User: The target is the peptidase C39 domain of HlyB, the alpha-hemolysin translocation ATP-binding protein of Escherichia coli.

Target sequence: SCHKIDYGLYALEILAQYHNVSVNPEEIKHRFDTDGTGLGLTSWLLAAKSLELKVKQVKKTIDRLNFIFLPALVWREDGRHFILTKISKEVNRYLIFDLEQRNPRVLEQSEFEALYQGHIILI

Starting antibody Fv: VH: QVQLVQSGAEVKKPGASVKVSCKASGYTFTEYIMHWVRQAPGQGLEWMGRIYPKNGDTKYAPRLQDRVTMTRDTSTSTVYMELSSLRSEDTAVYYCARSERPRGMDYWGQGTTVTVSS VL: DVVMTQSPLSLPVTLGQPASISCKSSQSLVYRLALTPLHWFQQRPGQSPRRLIYKVDNRASGVPDRFSGSGSGTDFTLKISRVEAEDVGVYYCMQSWGGSATFGQGTRLEIK

How does this design sit on the target?

Model: All structures and binding effects here are computed, not measured. Numbering runs sequentially along each chain, and antibody residues are labelled heavy or light.

Light W97, G98 and G99 in CDR-L3 hydrogen-bond along the target's Q17 to S22 stretch, largely through backbone atoms. In CDR-L1, light Y31 rests on target I14 and F97, and light L35 on target Y18, P71 and T85. Heavy R101 and P102 cover target H19. Salt bridges join heavy E31 to target K54, and heavy K54 to target E52.

User: What does heavy E31D + light A34F + light W97F do?

Model: Predicted affinity falls sharply, and no reliable pose emerges. Aspartate shortens the reach toward target K54, and phenylalanine at light 97 lacks tryptophan's hydrogen-bond donor for target Q17. Either could hurt, as could added bulk beside target P104, but this candidate cannot separate them.

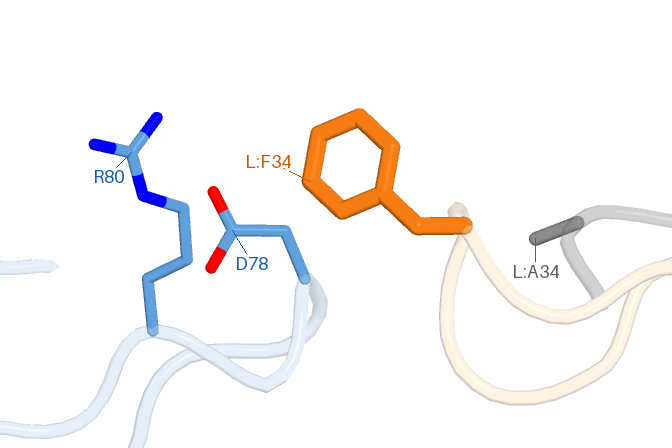
Light A34F near target D78 and R80, with the old binder laid onto the new pose, the old side chain gray, the new orange and target residues blue. The close-ups each come from a single predicted structure, whose polar contacts are dashed; the text goes by what most predictions agree on, which may be fewer bonds.

User: And heavy I33F + heavy S99N + light S96M?

Model: Predicted affinity rises slightly, making this the best design so far. Heavy N99 hydrogen-bonds to target N20, where serine had no steady contact. Light M96 packs against that same asparagine, and heavy F33 grazes it and target V21. The larger side chains seem to enclose target N20 better, though none earns individual credit.

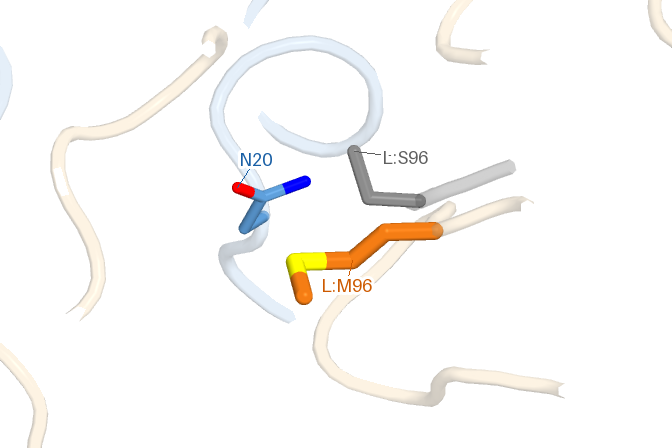
Light S96M beside target N20.

User: What about adding light L35F?

Model: Predicted affinity holds about level, so leucine stays. The ring keeps leucine's partners and also reaches target I14 and I83, but heavy E31 loses its salt bridge and heavy K59 its hydrogen bond to target S22. Gains and losses may cancel.

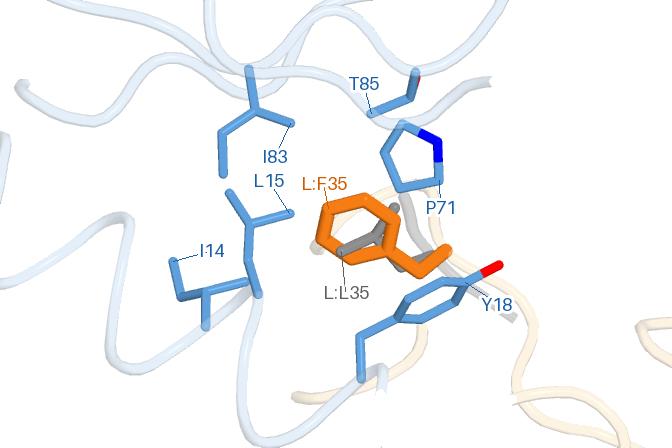
Light L35F among target I14, Y18, P71, I83 and T85.

User: How does heavy Y52V + light G98Q fare?

Model: Predicted affinity falls steeply, with no dependable pose. Valine cannot supply the tyrosine's hydrogen bond to target E52, and glutamine adds bulk where the glycine backbone bonds to target Q17. Either might be responsible.

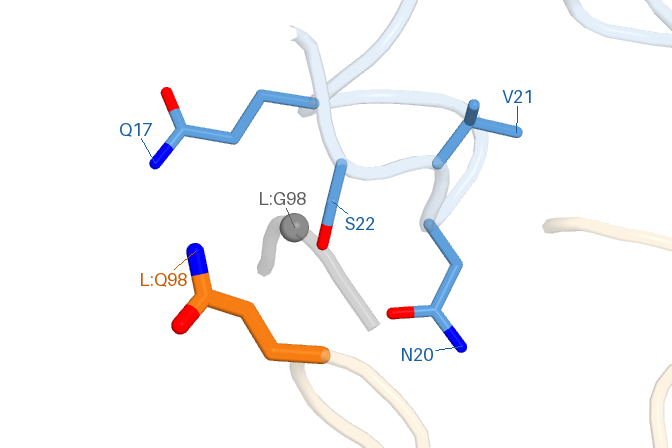
Light G98Q with target Q17, N20, V21 and S22.

User: What about light A34F alone?

Model: Predicted affinity rises, and the change is carried forward. Alanine touched target L95 and P104, and the ring settles on that proline, plausibly offering it a broader nonpolar face. Nearby, light Y31 and R32 gain hydrogen bonds to target Q17 as light W97 loses its own.

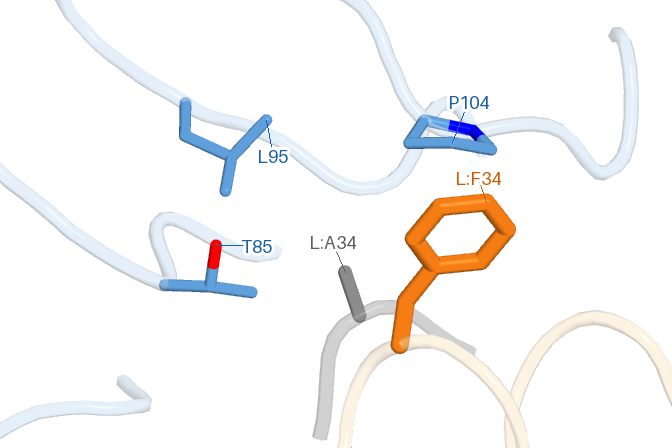
Light A34F with target T85, L95 and P104.

User: And heavy Y52H + light M96Y + light G98Q?

Model: There is a large fall in predicted affinity, and the binder cannot be placed confidently. The replaced residues contacted target E52, N20 and Q17. Light G98Q recurs from another poor candidate, which makes it suspect without isolating it.

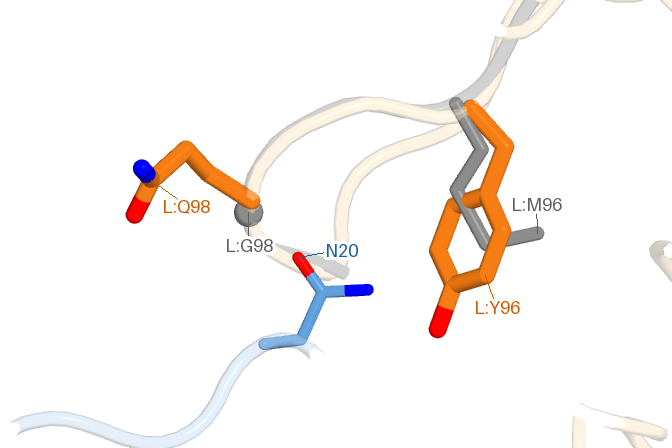
Light G98Q + light M96Y near target N20, with the old binder laid onto the new pose.

User: What does light Y31V do?

Model: Predicted affinity falls, so tyrosine stays. Valine still touches target I14 and F97 but has no hydroxyl for target Q17. Heavy Y52 also loses its hydrogen bond, and heavy R101 its packing on target H19 and N20, so the cost may be spread across the interface.

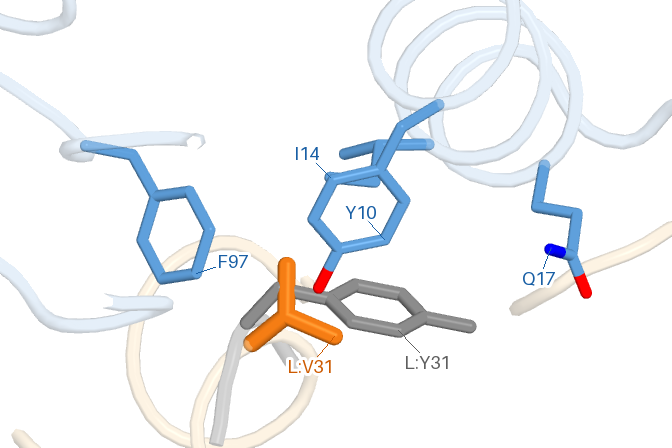
Light Y31V with target Y10, I14, Q17 and F97.

User: How about heavy F33Y + light V30L + light Y31P?

Model: Predicted affinity falls, and the candidate is set aside. Light L30 sits more firmly on target P104, while heavy Y33 only brushes target V21. Proline keeps the nonpolar contacts, but light 31 and 32 both stop hydrogen-bonding to target Q17, which may contribute.

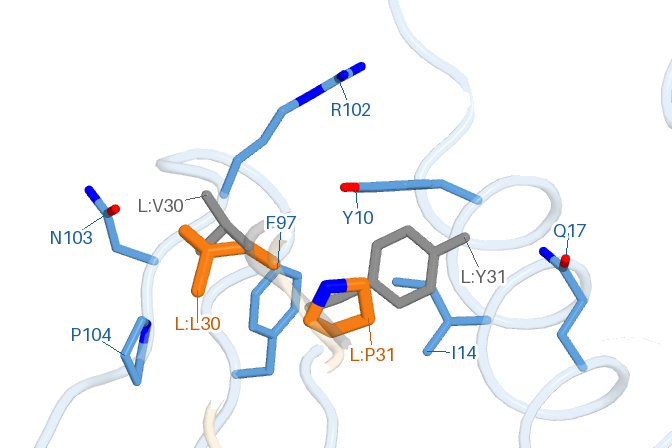
Light Y31P + light V30L with target I14, Q17, F97 and P104.

User: And heavy Y52S + light Y31V?

Model: Predicted affinity rises a little, and both changes are kept. Serine retains the hydrogen bond to target E52, which gains contacts with heavy F33 and N55 while losing its salt bridge to heavy K54. Light V31 again rests on target I14 and F97. Since valine alone was unfavorable, serine probably supplies the benefit, perhaps by letting its neighbors close in.

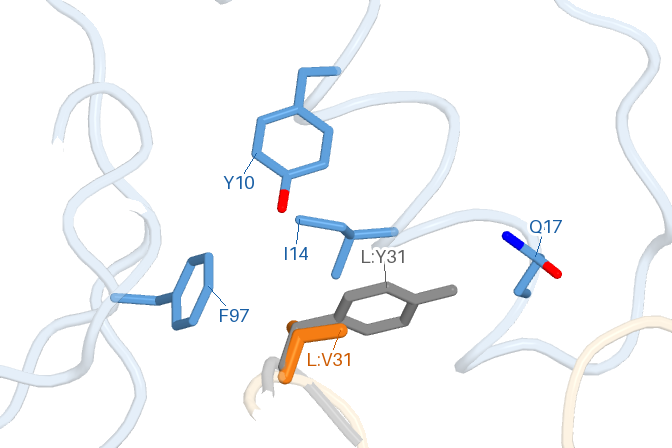
Light Y31V beside target Y10, I14, Q17 and F97.

User: What happens with heavy N55S?

Model: Predicted affinity is essentially unchanged, and asparagine remains. Either small polar side chain hydrogen-bonds to target E52 from this CDR-H2 position.

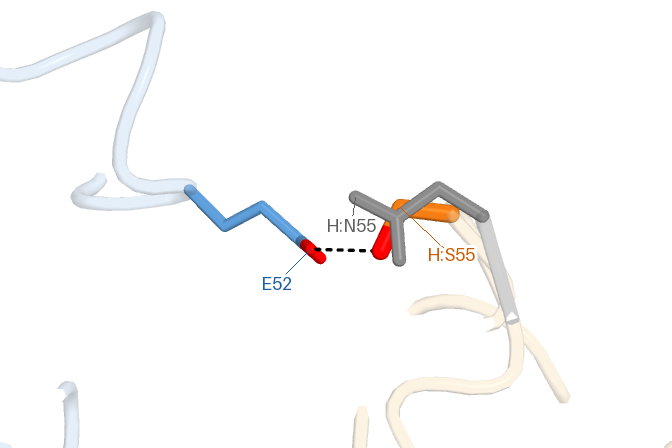
Heavy N55S beside target E52.

User: And heavy F33R?

Model: Predicted affinity falls a long way, leaving no trustworthy pose. The CDR-H1 phenylalanine lay against target V21 and E52. Arginine might seem a good partner for glutamate, but a flexible, charged side chain probably replaces that ring packing poorly.

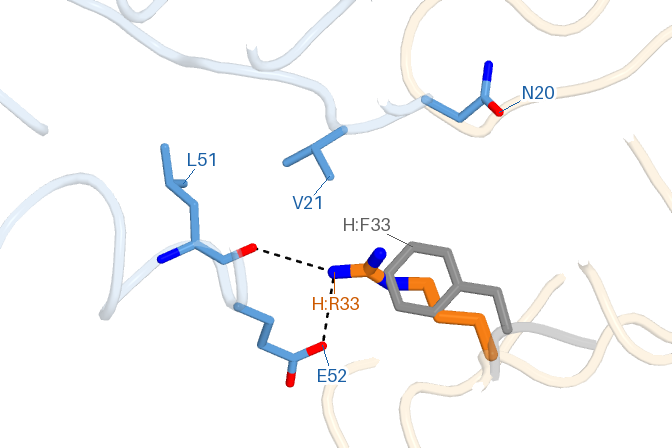
Heavy F33R with target N20, V21, L51 and E52.

User: What about heavy R101Q + light G98H?

Model: Predicted affinity falls heavily, and the pose is uncertain. The CDR-H3 arginine bonded to the backbone of target H19 and E52, and the glycine to that of target Q17 and V21. Glutamine may be too short, histidine too bulky, or both.

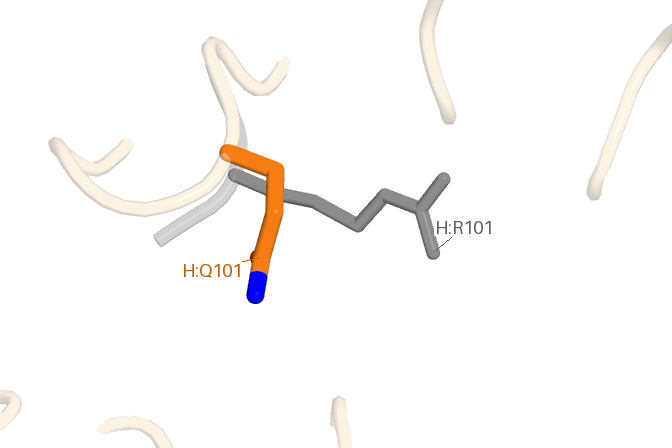
Heavy R101Q, with the old binder laid onto the new pose and no target residue close enough to draw.

User: How does light V31E fare?

Model: Predicted affinity falls, so valine stays. Glutamate reaches the same target residues, I14 and F97, but holding a charge against nonpolar groups probably costs favorable interactions with water. Heavy R101 also lets go of target H19.

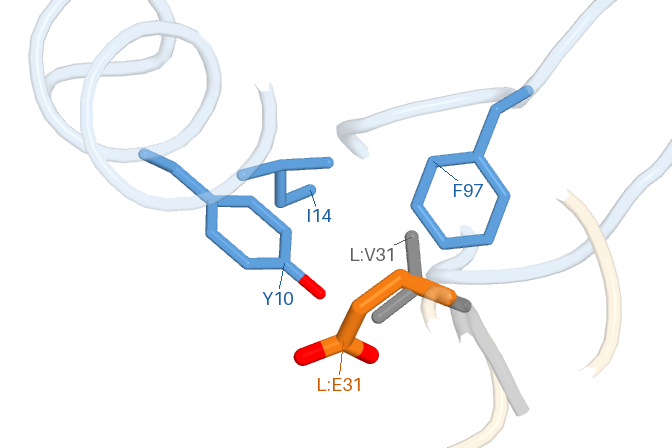
Light V31E with target Y10, I14 and F97.

User: And heavy N99S + light V31Y?

Model: Predicted affinity falls far below that of the best design so far. Serine loses the hydrogen bond to target N20, and heavy R101 stops packing there. Tyrosine keeps valine's partners and served well earlier, so heavy N99S is the likelier cause, though it is not isolated.

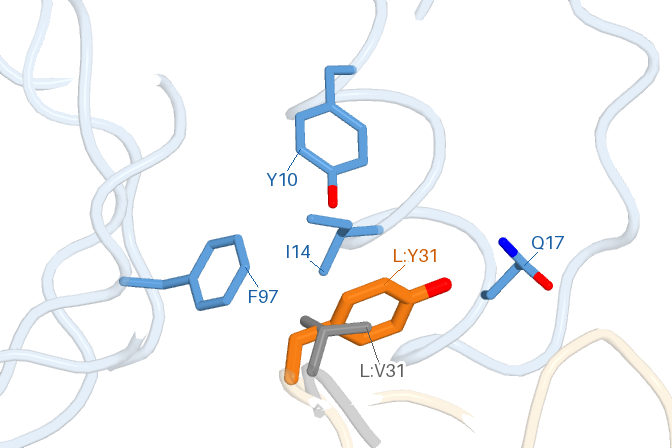
Light V31Y with target Y10, I14, Q17 and F97.

User: What does light G98N do?

Model: Predicted affinity falls, and glycine is retained. Asparagine preserves the backbone bond to target Q17 and adds packing there, yet heavy N99 and R101 lose contacts with target N20. A side chain here may shift the target away from CDR-H3.

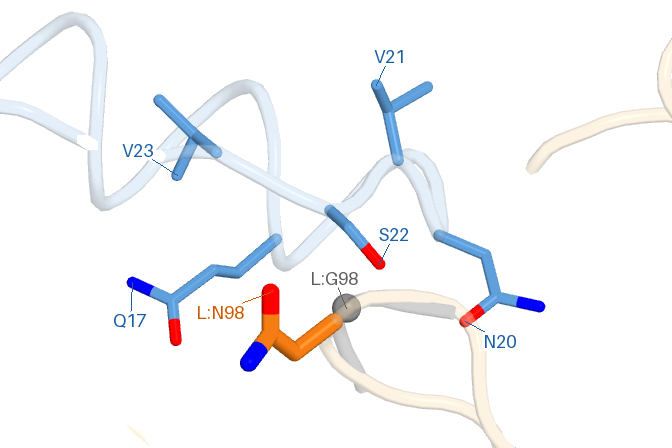
Light G98N with target Q17, N20, V21 and S22.

User: What about light V31P?

Model: Predicted affinity barely moves, so valine remains. Proline is also compact and nonpolar, and covers target I14 and F97. Light V30 gains contact with target F97, perhaps offsetting light F34's lost packing on target T85, L95 and I96.

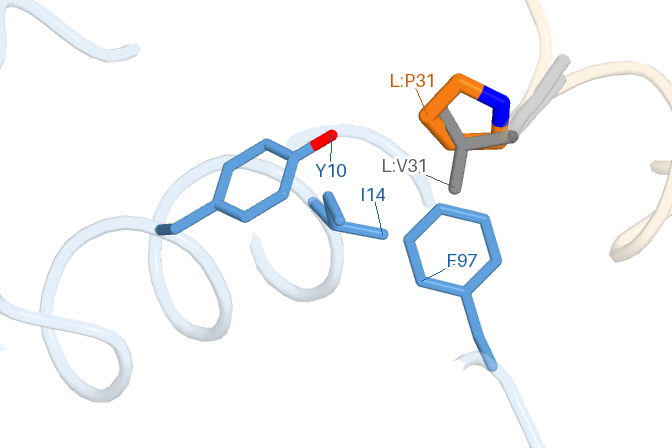
Light V31P with target Y10, I14 and F97.

User: And light L29D?

Model: Predicted affinity rises slightly, and the change is kept. Neither residue steadily touches the target from this CDR-L1 position. Backbone bonds rearrange in CDR-L3, pairing light G98 with target S22 and light G99 with target N20, but the contacts do not clearly explain the gain.

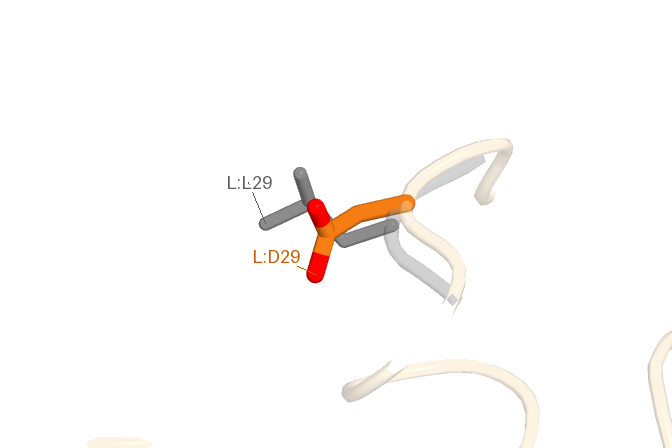
Light L29D, with no target residue close enough to draw.

User: How about heavy K54V + light G98M + light G99S?

Model: Predicted affinity falls sharply, with no credible pose. The candidate removes the lysine lying against target E52 and both glycines that bond to the target backbone. Crowding in CDR-L3 would fit the other light 98 variants, although any of these changes could contribute.

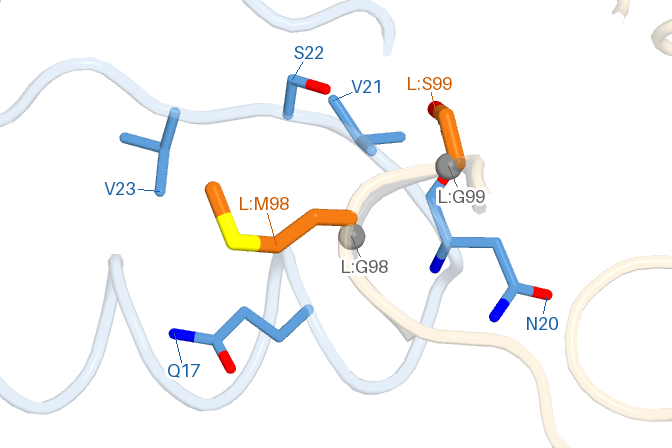
Light G98M + light G99S with target Q17, N20, V21 and S22.

User: And heavy K54R?

Model: Predicted affinity stays about the same, so lysine is kept. Arginine maintains the packing on target E52 and adds a salt bridge, whose benefit may be offset by the cost of pulling charges from water.

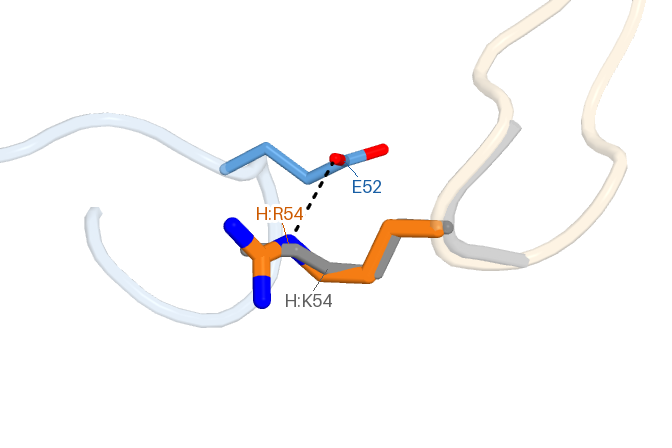
Heavy K54R beside target E52.

User: Which design is best overall?

Model: It carries heavy I33F + Y52S + S99N and light L29D + Y31V + A34F + S96M. Its predicted affinity is far above the starting design's, and its interface is modelled with confidence.

Final sequence: VH: QVQLVQSGAEVKKPGASVKVSCKASGYTFTEYFMHWVRQAPGQGLEWMGRISPKNGDTKYAPRLQDRVTMTRDTSTSTVYMELSSLRSEDTAVYYCARNERPRGMDYWGQGTTVTVSS VL: DVVMTQSPLSLPVTLGQPASISCKSSQSDVVRLFLTPLHWFQQRPGQSPRRLIYKVDNRASGVPDRFSGSGSGTDFTLKISRVEAEDVGVYYCMQMWGGSATFGQGTRLEIK

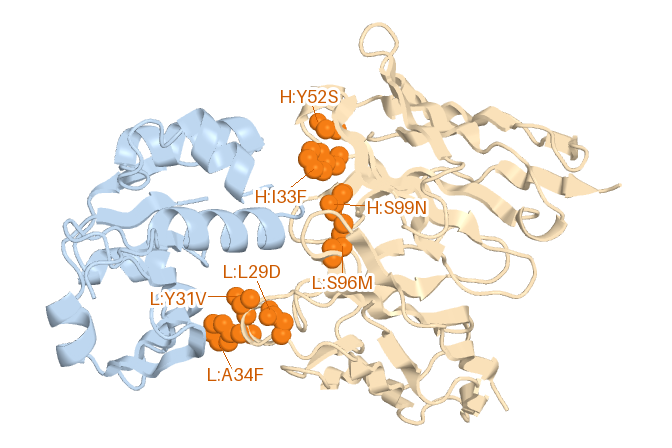
The whole final complex, with the target pale blue, the binder pale orange and side chains that differ from the start as orange spheres.

User: What does this target want from a binder?

Model: The predictions favor a close fit along target Q17 to S22. Light G98 and G99 supply backbone hydrogen bonds, light W97 covers target Q17 and Y18, and heavy N99, heavy R101 and light M96 surround target N20. Glycine at light 98 has the most direct support, since the others change only in combinations.

Around target E52, they favor an aromatic ring at heavy 33 and small hydrogen-bonding side chains at heavy 52 and 55. On the nonpolar surface, they favor phenylalanine at light 34, against target L95 and P104, and an uncharged residue at light 31, against target I14 and F97.

They disfavor a side chain at light 98, arginine at heavy 33, glutamate at light 31 and probably a shorter residue at heavy 99. Extra contacts alone, as with light L35F or heavy K54R, need not raise predicted affinity.